The site on this target, a TrmB N-terminal domain-containing transcription regulator, mixes hydrophobic side chains with charged and polar ones across strands, loops and a helix. A binder has to cover the greasy parts without stranding the polar groups among them. The binder here is a nanobody, numbered sequentially along its chain rather than by an antibody scheme.

Target sequence: MKELSNRQRAVELLQKLGLKEYEAKCFVALWRLPKGTAKEISETSDVPRTRVYDAIQVLEAKGFVEVQHSNPQQFRAVSVDEAAETLRQKYESRTETLIEAIEDIEPAASDADEEVTHEVWSLSGGSAIANRTQQLIDSANQEIIFVVAREDALTEELLEYLRTVQQTGISILIGAVDEPLRSRVQNELPDVRTFVSGLEWLNGSPPNQSDEVTISLLLLVDQNTILVSSIHEKNNNESEKERAVFGRGFDNGLVVIVRRLMATGLQSTDDS

Starting nanobody: EVQLVESGGGLVQAGGSLRLSCVASGITISNRYMAWYRQPPGNERDWVATIWQDDTSYADSVKGRFTVSRDNAKNTLYLQMNSLEPEDTATYYCWDFNDAIWGQGTLVTVSS

Backbone model:
């Protein structure tokens, strides 16, 4: 029961990584064997024997299967580590080829005023938001003010980017919603100035507000670019819902609001 | 009403010094996050220096030459500018982060 469930999961994951169903089934069967003839693979995988040879040829061409030229021929899956490395390299190569293809596409003639200081854009998804956050931090020329409301917003990747930016001489201020979080930030980033933000309501919904949305992070770059991320806790048929809004322009209304929110903690410390 | 008024700009020869002042009214500047920015002719505003509590930060182009400080008794922010270069020519602005208020600016011209 547990092994059947793991087998099904492995087949599904391999399909998401680019194998066809029969190719995935044959590969998983070889992990169980761990070597066999086309007949043995067919019996273990429930792939029709007429289709096993074609699936194995694709797997061999992709570097996932070795062939022993015996009579009859025997096939063996490469190690998990080797297969994983081959997949990683293949996707990296595809990404580079995609980038080259896109760079050859001439943009439509949007006119010249790309500089729109009143637009606000949104992005969804934790990975996409993390990538954008790192992009904005990498682009800083003068200063970064960053308020974290959740401990899990402090990924090692984010910390590494902040350390890199710190070394370029950029001013970095990091607010945390409470003292334990501020202390952890200070320990990870000794050369960065930290403060308690006074924005504890960012760490979860206040009792009287909308029940489903918590703000995770506020970022201000060079006083004119912001990111605000939130997590929408809506279950049932949907898993994670992280969303972010971005704005650019010193006088952009959203940028002004975020600056004022951050200023609350910068005006005072916990003196009393 | 919060107001910031800069003064102390003028014409100076390269290698010279100037001290800019920013007098605040309507707020008490002690411990506030404040900054100096400058706008060279025909360019965007550039960050120069920040002061928050006892901490100061400087743009690379002015490190070692400029010093930001404040006098709480006079409610005044200062920028001491030494070893001035023609590239320092700009209108200098005092900025208060909390209220997002700029001063009117004071022009510094450094002749070669």
């Amino acid at each position: 029961m547990k092994e059947l469930s793991n087998r099904q999961r492995a087949v599904e994951l391999l399909q998401k990584l680019g194998l066809k169903e029969y190719e995935a089934k044959c590969f998983v069967a070889l992990w169980r064997l761990p070597k066999g003839t086309a007949k043995e693979i067919s019996e273990t995988s429930d792939v029709p024997r007429t289709r096993v040879y074609d699936a194995i040829q694709v797997l061999e061409a992709k570097g996932f299967v070795e062939v022993q030229h015996s009579n009859p021929q025997q096939f063996r899956a490469v190690s998990v580590d080797e297969a994983a490395e081959t997949l990683r390299q293949k996707y990296e190569s595809r990404t580079e080829t995609l980038i080259e293809a896109i760079e050859d596409i001439e943009p439509a003639a949007s006119d010249a005023d790309e500089e729109v200081t009143h637009e606000v854009w949104s992005l969804s998804g934790g990975s996409a938001i993390a990538n954008r956050t790192q992009q904005l931090i990498d682009s800083a020329n003068q200063e970064i003010i960053f308020v974290v409301a959740r401990e899990d917003a402090l990924t090692e990747e984010l910390l590494e980017y902040l350390r890199t930016v710190q070394q370029t001489g950029i001013s970095i201020l990091i607010g945390a919603v409470d003292e334990p979080l501020r202390s952890r930030v200070q320990n990870e980033l000794p050369d960065v100035r930290t403060f308690v933000s006074g924005l504890e309501w960012l760490n979860g919904s206040p009792p009287n507000q909308s029940d489903e949305v918590t703000i995770s992070l506020l970022l201000l770059v060079d006083q004119n670019t912001i990111l605000v991320s939130s997590i929408h806790e809506k279950n049932n048929n949907e898993s994670e819902k992280e969303r972010a809004v971005f704005g650019r322009g010193f006088d952009n209304g959203l940028v002004v609001i975020v600056r004022r929110l951050m200023a609350t903690g910068l005006q005072s410390t916990d003196d009393s | 009403e919060v107001q910031l008024v800069e003064s102390g700009g003028g014409l100076v020869q390269a290698g010279g010094s100037l001290r800019l002042s920013c007098v605040a009214s309507g707020i008490t500047i002690s411990n506030r996050y404040m900054a100096w920015y400058r706008q060279p002719p025909g360019n965007e505003r550039d960050w120069v220096a920040t002061i928050w509590q006892d901490d100061t930060s400087y743009a690379d182009s002015v490190k070692g030459r400029f010093t930001v400080s404040r006098d709480n008794a006079k409610n005044t922010l200062y920028l001491q500018m030494n070893s001035l270069e023609p590239e320092d020519t700009a209108t200098y602005y005092c900025w208060d982060f909390n209220d997002a208020i700029w001063g009117q600016g004071t022009l510094v011209t450094v002749s070669s």

All structures and changes in binding are predictions, not measurements. Each mutant is made from, and compared with, the best design so far, called the parent.

## Mutant 1: A100G

Ala100, in the binder's CDR3, only grazes target Arg259. With A100G, predicted binding goes up relative to the starting design, and the mutation is kept. Gly100 is just as peripheral, but binder Tyr33 gains a hydrogen bond and packing with target Gln223, and framework Tyr37 meets target Phe250. A more flexible loop may let these residues settle in.

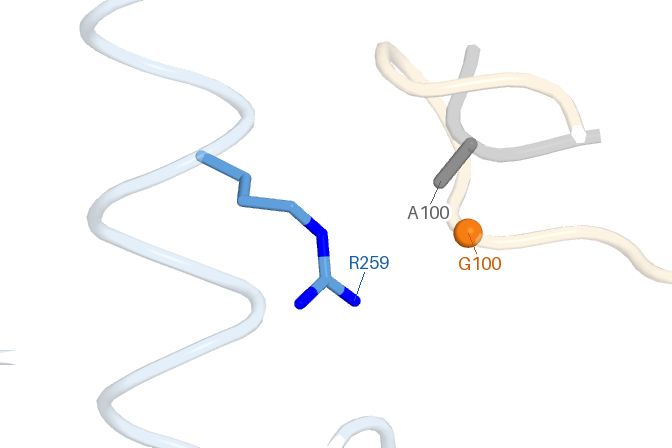
A100G beside target Arg259, with the old side chain gray, the new one orange and target residues blue. The close-ups each come from a single predicted structure, whose polar contacts are dashed; the text goes by what most predictions agree on, which may be fewer bonds.

## Mutant 2: Y33W and D55V

Binder Tyr33 (CDR1) packs against and hydrogen-bonds to target Glu143 and Gln223, while Asp55 (CDR2) forms a salt bridge with target Arg193. The predicted interface with Y33W and D55V is worse than the parent's. No reliable pose emerges. Tryptophan may be too bulky and valine cannot pair with a charge, but their effects cannot be separated.

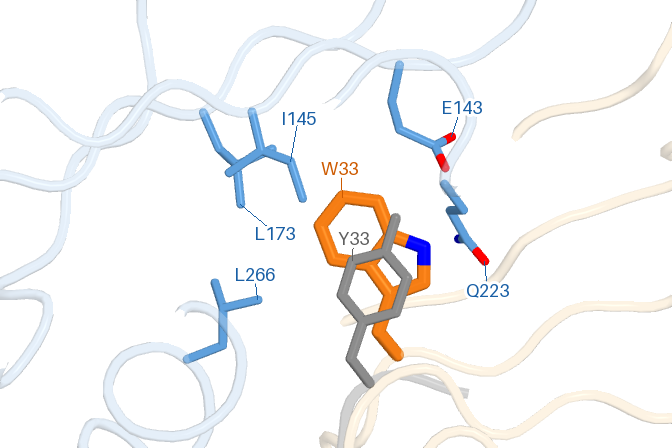
Y33W among target Glu143, Ile145, Leu173, Gln223 and Leu266.

## Mutant 3: F97R and G100W

In CDR3, Phe97 lies against the target's Ile145, Leu220, Gln223, Arg259, Met262, Ala263 and Leu266, and Gly100 brushes Arg259. The F97R/G100W mutant ranks far below the parent for predicted binding. It cannot be placed with confidence. Arginine would put a charge in a largely hydrophobic pocket beside target Arg259, and tryptophan may crowd the loop.

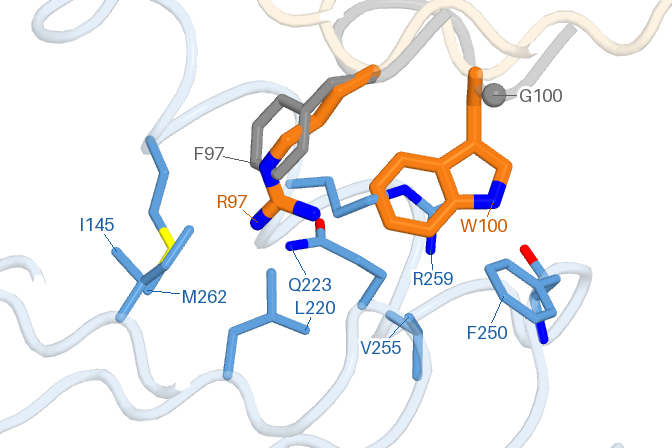
F97R and G100W overlaid on the parent's pose, near target Ile145, Leu220, Phe250 and Arg259.

## Mutant 4: Y33H

This mutation changes only Tyr33, the binder's link to target Glu143 and Gln223. The binder bearing Y33H is expected to stick about as well as the parent, which stays in place. His33 loses Gln223 but still packs and hydrogen-bonds with Glu143, suggesting that a smaller polar ring can do the essential job.

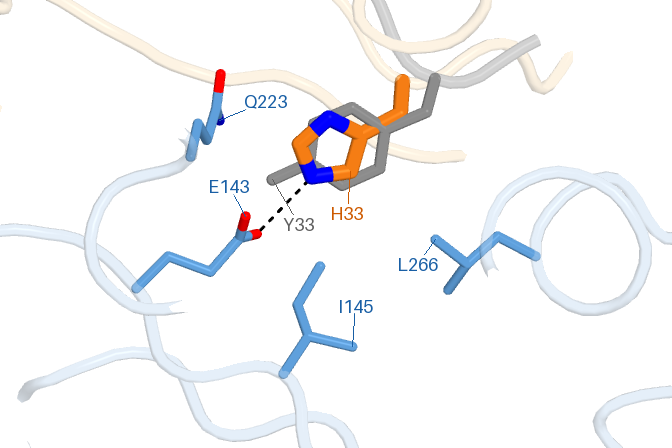
Y33H with target Glu143, Ile145, Gln223 and Leu266.

## Mutant 5: Y33H and F97Y

Y33H, at the contact with target Glu143 and Gln223, is paired with F97Y, in the pocket around target Ile145 and Leu220. The pair yields a binder predicted to grip far less firmly than the parent. Its pose is uncertain. Since Y33H alone is neutral, suspicion falls on F97Y, whose hydroxyl may lack room or a partner in the pocket.

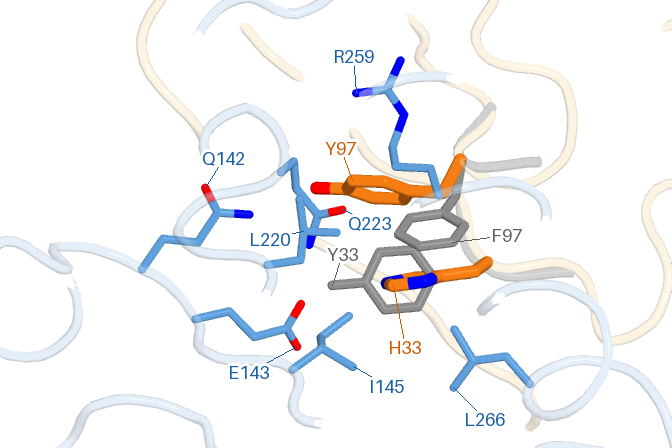
F97Y and Y33H overlaid on the parent's pose, near target Glu143, Ile145, Leu220 and Gln223.

## Mutant 6: Q53R

Gln53, in the binder's CDR2, hydrogen-bonds to target Arg193 and Thr269. Q53R raises predicted binding over the parent and is carried forward. The contacts do not explain this, since Arg53 gives up those bonds and sits near the like charge of target Arg193.

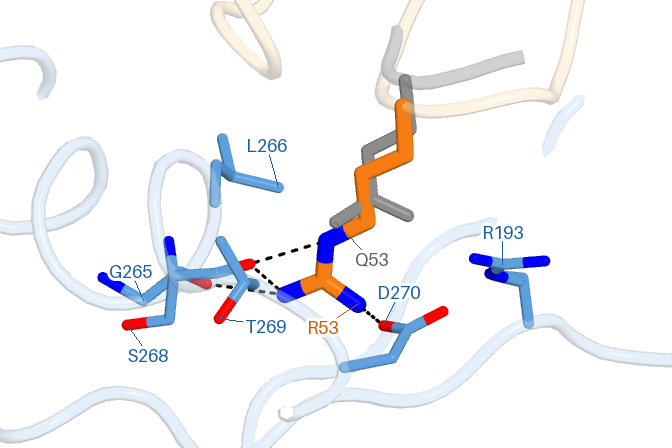
Q53R near target Arg193, Leu266, Thr269 and Asp270.

## Mutant 7: R53H and F97R

Binder Arg53 lies close to target Arg193, and Phe97 fills the pocket between target Ile145 and the helix bearing Met262. With R53H and F97R, the modelled interface is far worse than the parent's. No dependable pose is found. Both mutants containing F97R fare badly, consistent with a pocket that rejects charge, though neither tests it alone.

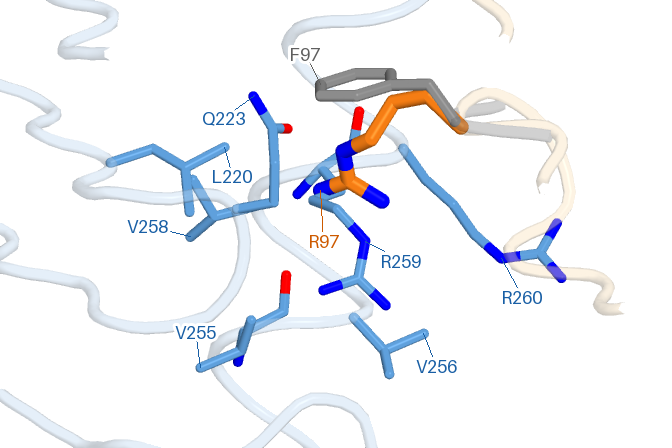
F97R overlaid on the parent's pose, near target Leu220, Gln223, Arg259 and Arg260.

## Mutant 8: D99G

Asp99, in the binder's CDR3, forms a salt bridge with target Arg260. Against the parent, D99G ranks far lower for computed binding. Gly99 hardly reaches Arg260, the pose shifts, and binder Asn98 comes away from target Ala263. The charge pair probably helps hold the loop against the helix.

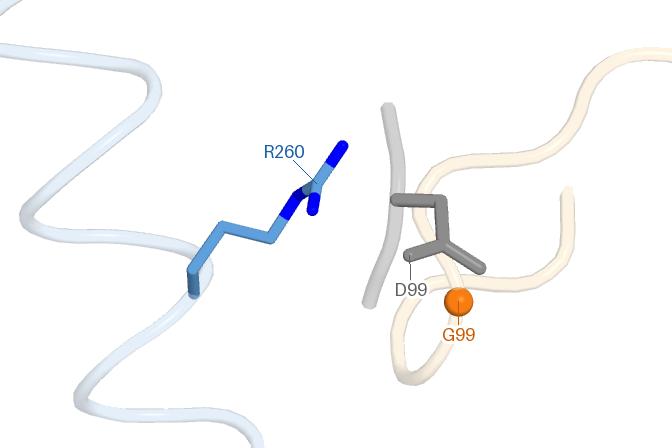
D99G beside target Arg260.

## Mutant 9: S57Y and F97Y

Binder Ser57 (CDR2) makes only glancing contact with target Ser171, whereas Phe97 is surrounded by target Ile145, Leu220, Met262 and their neighbors. The binder bearing S57Y and F97Y is predicted to stick far worse than the parent. There is no trustworthy pose. The result again fits a pocket unsuited to a hydroxyl, although the added bulk at position 57 could contribute.

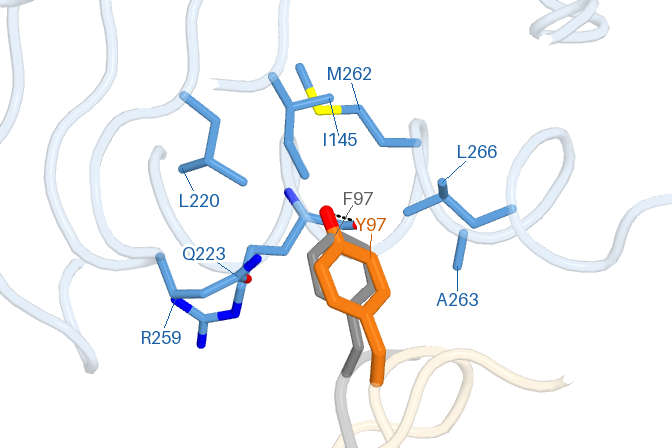
F97Y among target Ile145, Leu220, Gln223, Arg259, Met262 and Leu266.

## Mutant 10: Y33F and D99Q

Binder Tyr33 hydrogen-bonds to target Glu143 and Gln223, and Asp99 pairs with target Arg260. Y33F with D99Q gives a weaker predicted grip than the parent's. Phe33 packs against target Glu143, Ile145 and Leu266 without hydrogen bonds, and Gln99 only skims Arg260. Binder Tyr37 gains a hydrogen bond to target Gln142 and Asn98 packs on target Gln267, but these apparently do not offset the lost polar contacts.

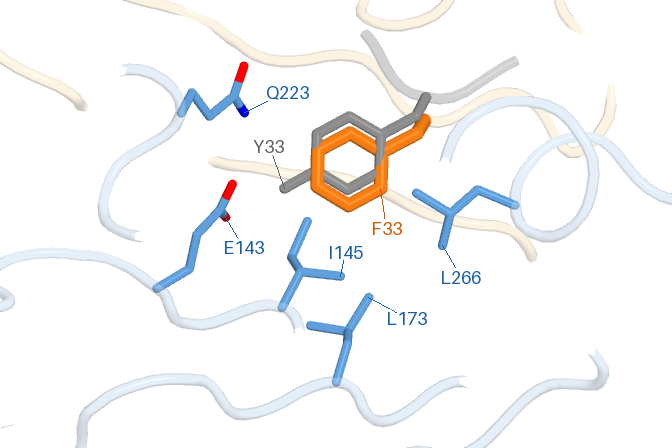
Y33F with target Glu143, Ile145, Leu173, Gln223 and Leu266.

## Mutant 11: R53Y and D99S

Binder Arg53 sits near target Arg193, and Asp99 is bridged to target Arg260. With R53Y and D99S, predicted binding falls far below the parent's. The complex has no convincing pose. Losing the salt bridge could be enough, as D99G suggests, so the effect of Tyr53 remains unclear.

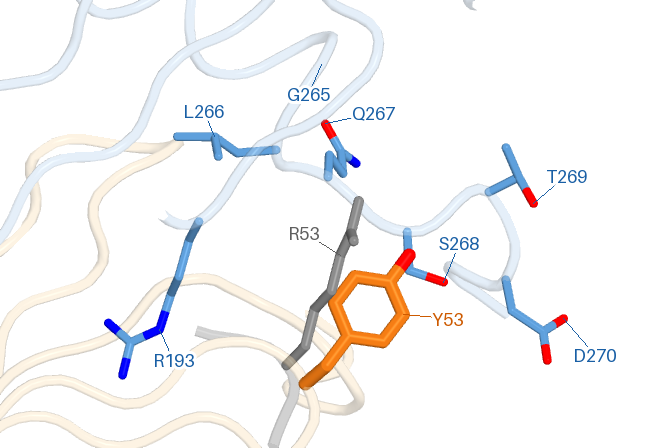
R53Y near target Arg193, Leu266, Gln267, Thr269 and Asp270.

## Mutant 12: D99G and G100A

These mutations remove binder Asp99, the partner of target Arg260, and restore alanine where Gly100 grazes target Arg259. The computed interface is worse than the parent's. Both new residues merely brush Arg260, and binder Tyr37 leaves target Phe250, while binder Asn31 reaches target Asp270 and Arg53 hydrogen-bonds to target Thr269. The drop is smaller than with D99G alone, perhaps because alanine steadies a loop that would otherwise have adjacent glycines.

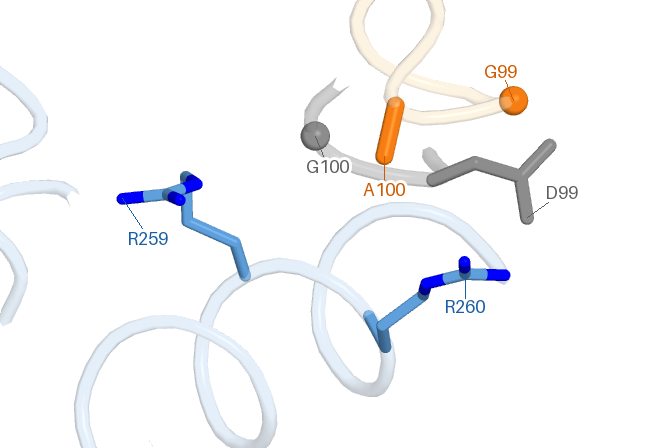
D99G and G100A beside target Arg259 and Arg260.

## Mutant 13: W52L and N98G

Binder Trp52 (CDR2) covers target Leu173, Arg193, Phe195 and Leu266, and hydrogen-bonds to the Leu266 backbone. Binder Asn98 (CDR3) packs on target Ala263 and hydrogen-bonds to Gln267. The W52L/N98G mutant ranks above the parent for predicted binding, and both mutations are kept.

Leu52 touches only target Arg193 and Leu266, and Gly98 lightly meets Arg260 and Ala263. Elsewhere, binder Tyr33 gains a backbone hydrogen bond with target Gln267, and Tyr37 bonds to target Gln223. Smaller side chains may let the binder seat better, though this mutant cannot show which mutation matters.

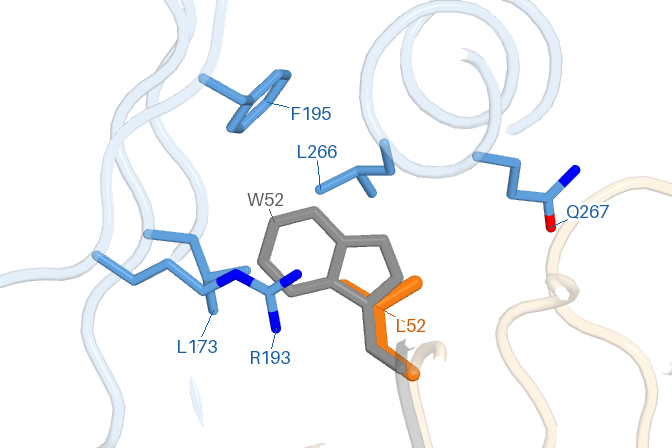
W52L with target Leu173, Arg193, Phe195, Leu266 and Gln267.

## Mutant 14: T56V and F97L

Binder Thr56 (CDR2) has no lasting contact with the target, while Phe97 spans the pocket from target Ile145 and Leu220 to Leu266. The binder bearing T56V and F97L is expected to stick better than the parent, and replaces it.

Val56 also makes no stable contact, and Leu97 packs against target Ile145, Arg259 and Ala263. Binder Tyr33 trades its contacts with target Gln223 and Gln267 for packing on Ile145 and Leu173, and framework Trp47 reaches target Ile170. Leucine plausibly keeps the pocket nonpolar while letting its neighbors repack, but an indirect effect of T56V is possible.

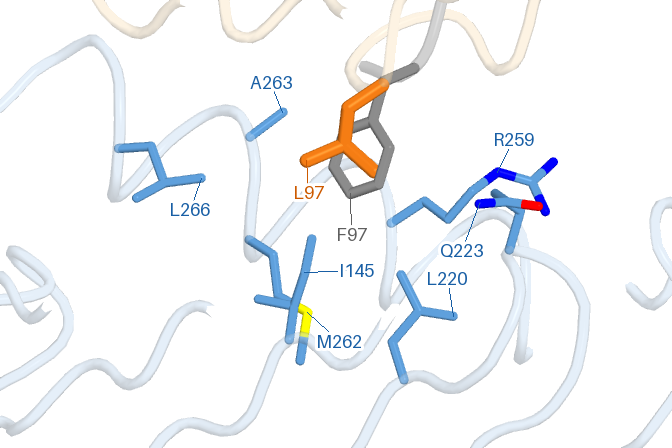
F97L among target Ile145, Leu220, Arg259, Met262, Ala263 and Leu266.

## Mutant 15: L52A and W95Q

Binder Leu52 now rests on target Leu266, and Trp95 (CDR3) packs against target Gln223, Phe250 and Arg259. L52A with W95Q yields a binder predicted to grip far less firmly than the parent. No clear pose remains. Both mutations remove hydrophobic surface, and either could be responsible.

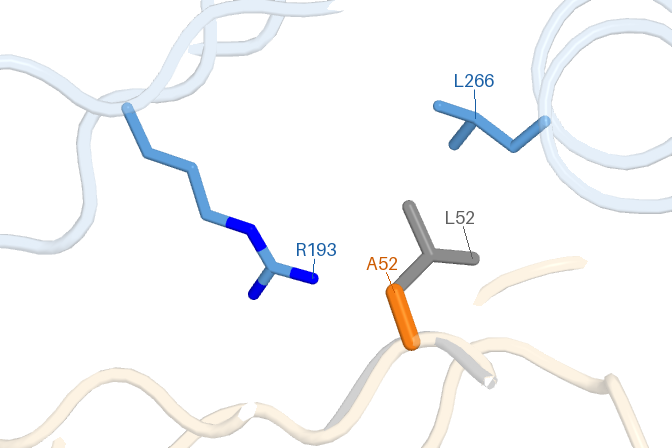
L52A overlaid on the parent's pose, near target Arg193 and Leu266.

## Mutant 16: L52W

L52W returns the original tryptophan to the binder position where leucine touches target Leu266. Predicted binding goes down relative to the parent. Trp52 recovers its broad packing and its hydrogen bond to the Leu266 backbone, but the pose shifts.

Binder Tyr33 loses target Leu173, Trp47 moves from target Ile170 to Gln142, and the hydrogen bond to target Gln223 passes from Tyr37 to Tyr33. Binder Arg53 also meets target Asp271. In this background, the large ring seems to gain local contacts at the expense of the overall fit.

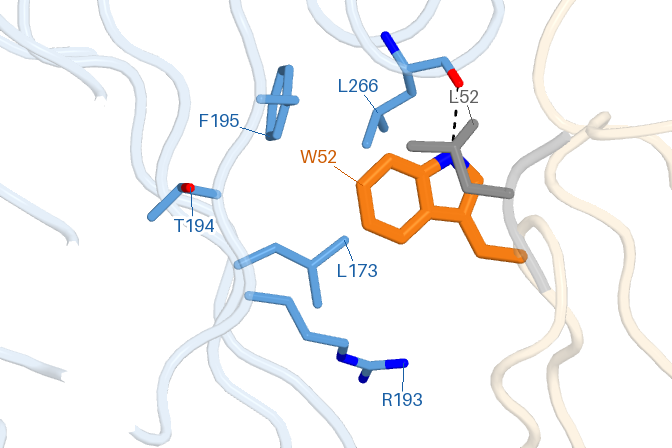
L52W with target Leu173, Arg193, Phe195 and Leu266.

## Mutant 17: R53F

In the current parent, binder Arg53 hydrogen-bonds to the backbone of target Leu266. The modelled interface with R53F is far worse than the parent's. The pose is unresolved. Phenylalanine cannot make that bond and probably suits the nearby polar, acidic stretch of the target poorly.

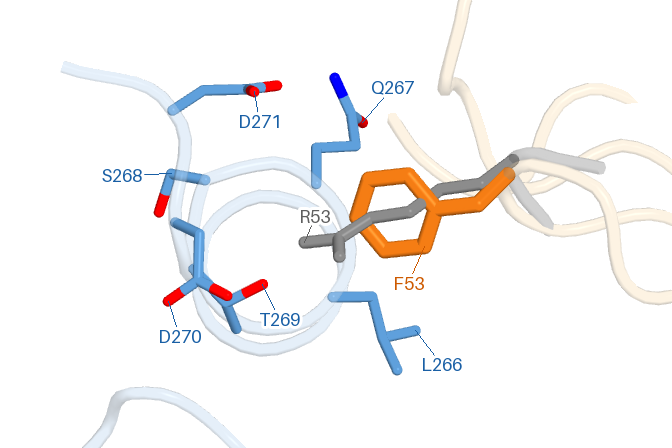
R53F overlaid on the parent's pose, near target Leu266, Gln267, Thr269, Asp270 and Asp271.

## The resulting design

The best design is mutant 14, which carries W52L, Q53R, T56V, F97L, N98G and A100G. Its predicted binding is far better than that of the starting nanobody, and its interface is modelled with confidence.

Final sequence: EVQLVESGGGLVQAGGSLRLSCVASGITISNRYMAWYRQPPGNERDWVATILRDDVSYADSVKGRFTVSRDNAKNTLYLQMNSLEPEDTATYYCWDLGDGIWGQGTLVTVSS

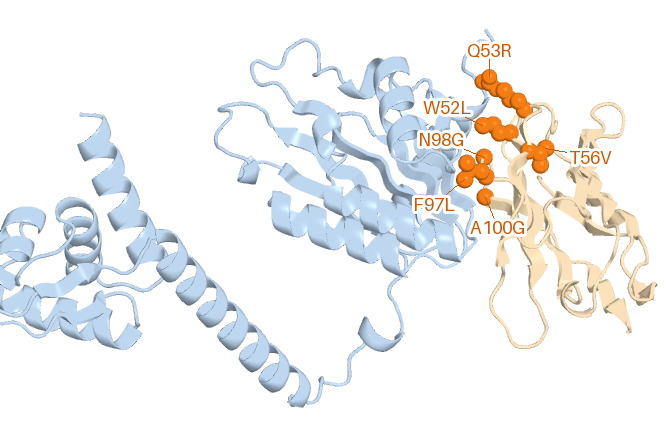
The final complex, with the target pale blue, the binder pale orange and the side chains that differ from the start as orange spheres.

## What the target wants

The predictions favor a hydrophobic center of moderate bulk. Binder Leu97 lies against target Ile145, Arg259 and Ala263, and Leu52 against target Leu266, where it outperforms tryptophan. Binder Trp95 and framework Trp102 cover target Gln223 and Phe250, while Trp47 covers Ile170 and Ser171.

Around that center, they favor matched polar groups. Binder position 33 suits a ring that can hydrogen-bond to target Glu143, either tyrosine or, in an early background, histidine. Binder Tyr37 bonds to target Gln223, Arg53 to the target's Leu266 backbone, and Asp55 and Ser57 to target Arg193. Asp99 is worth keeping: it pairs with target Arg260 in earlier parents, and every mutant lacking it has weaker predicted binding, although that bridge is not among the final model's main contacts. Glycine is favored at position 100 while Asp99 is present.

The predictions argue against phenylalanine at position 53 and an uncharged residue at 99. Arginine or tyrosine at 97, and shrinking 52 and 95 together, also look unfavorable, though that evidence comes only from double mutants.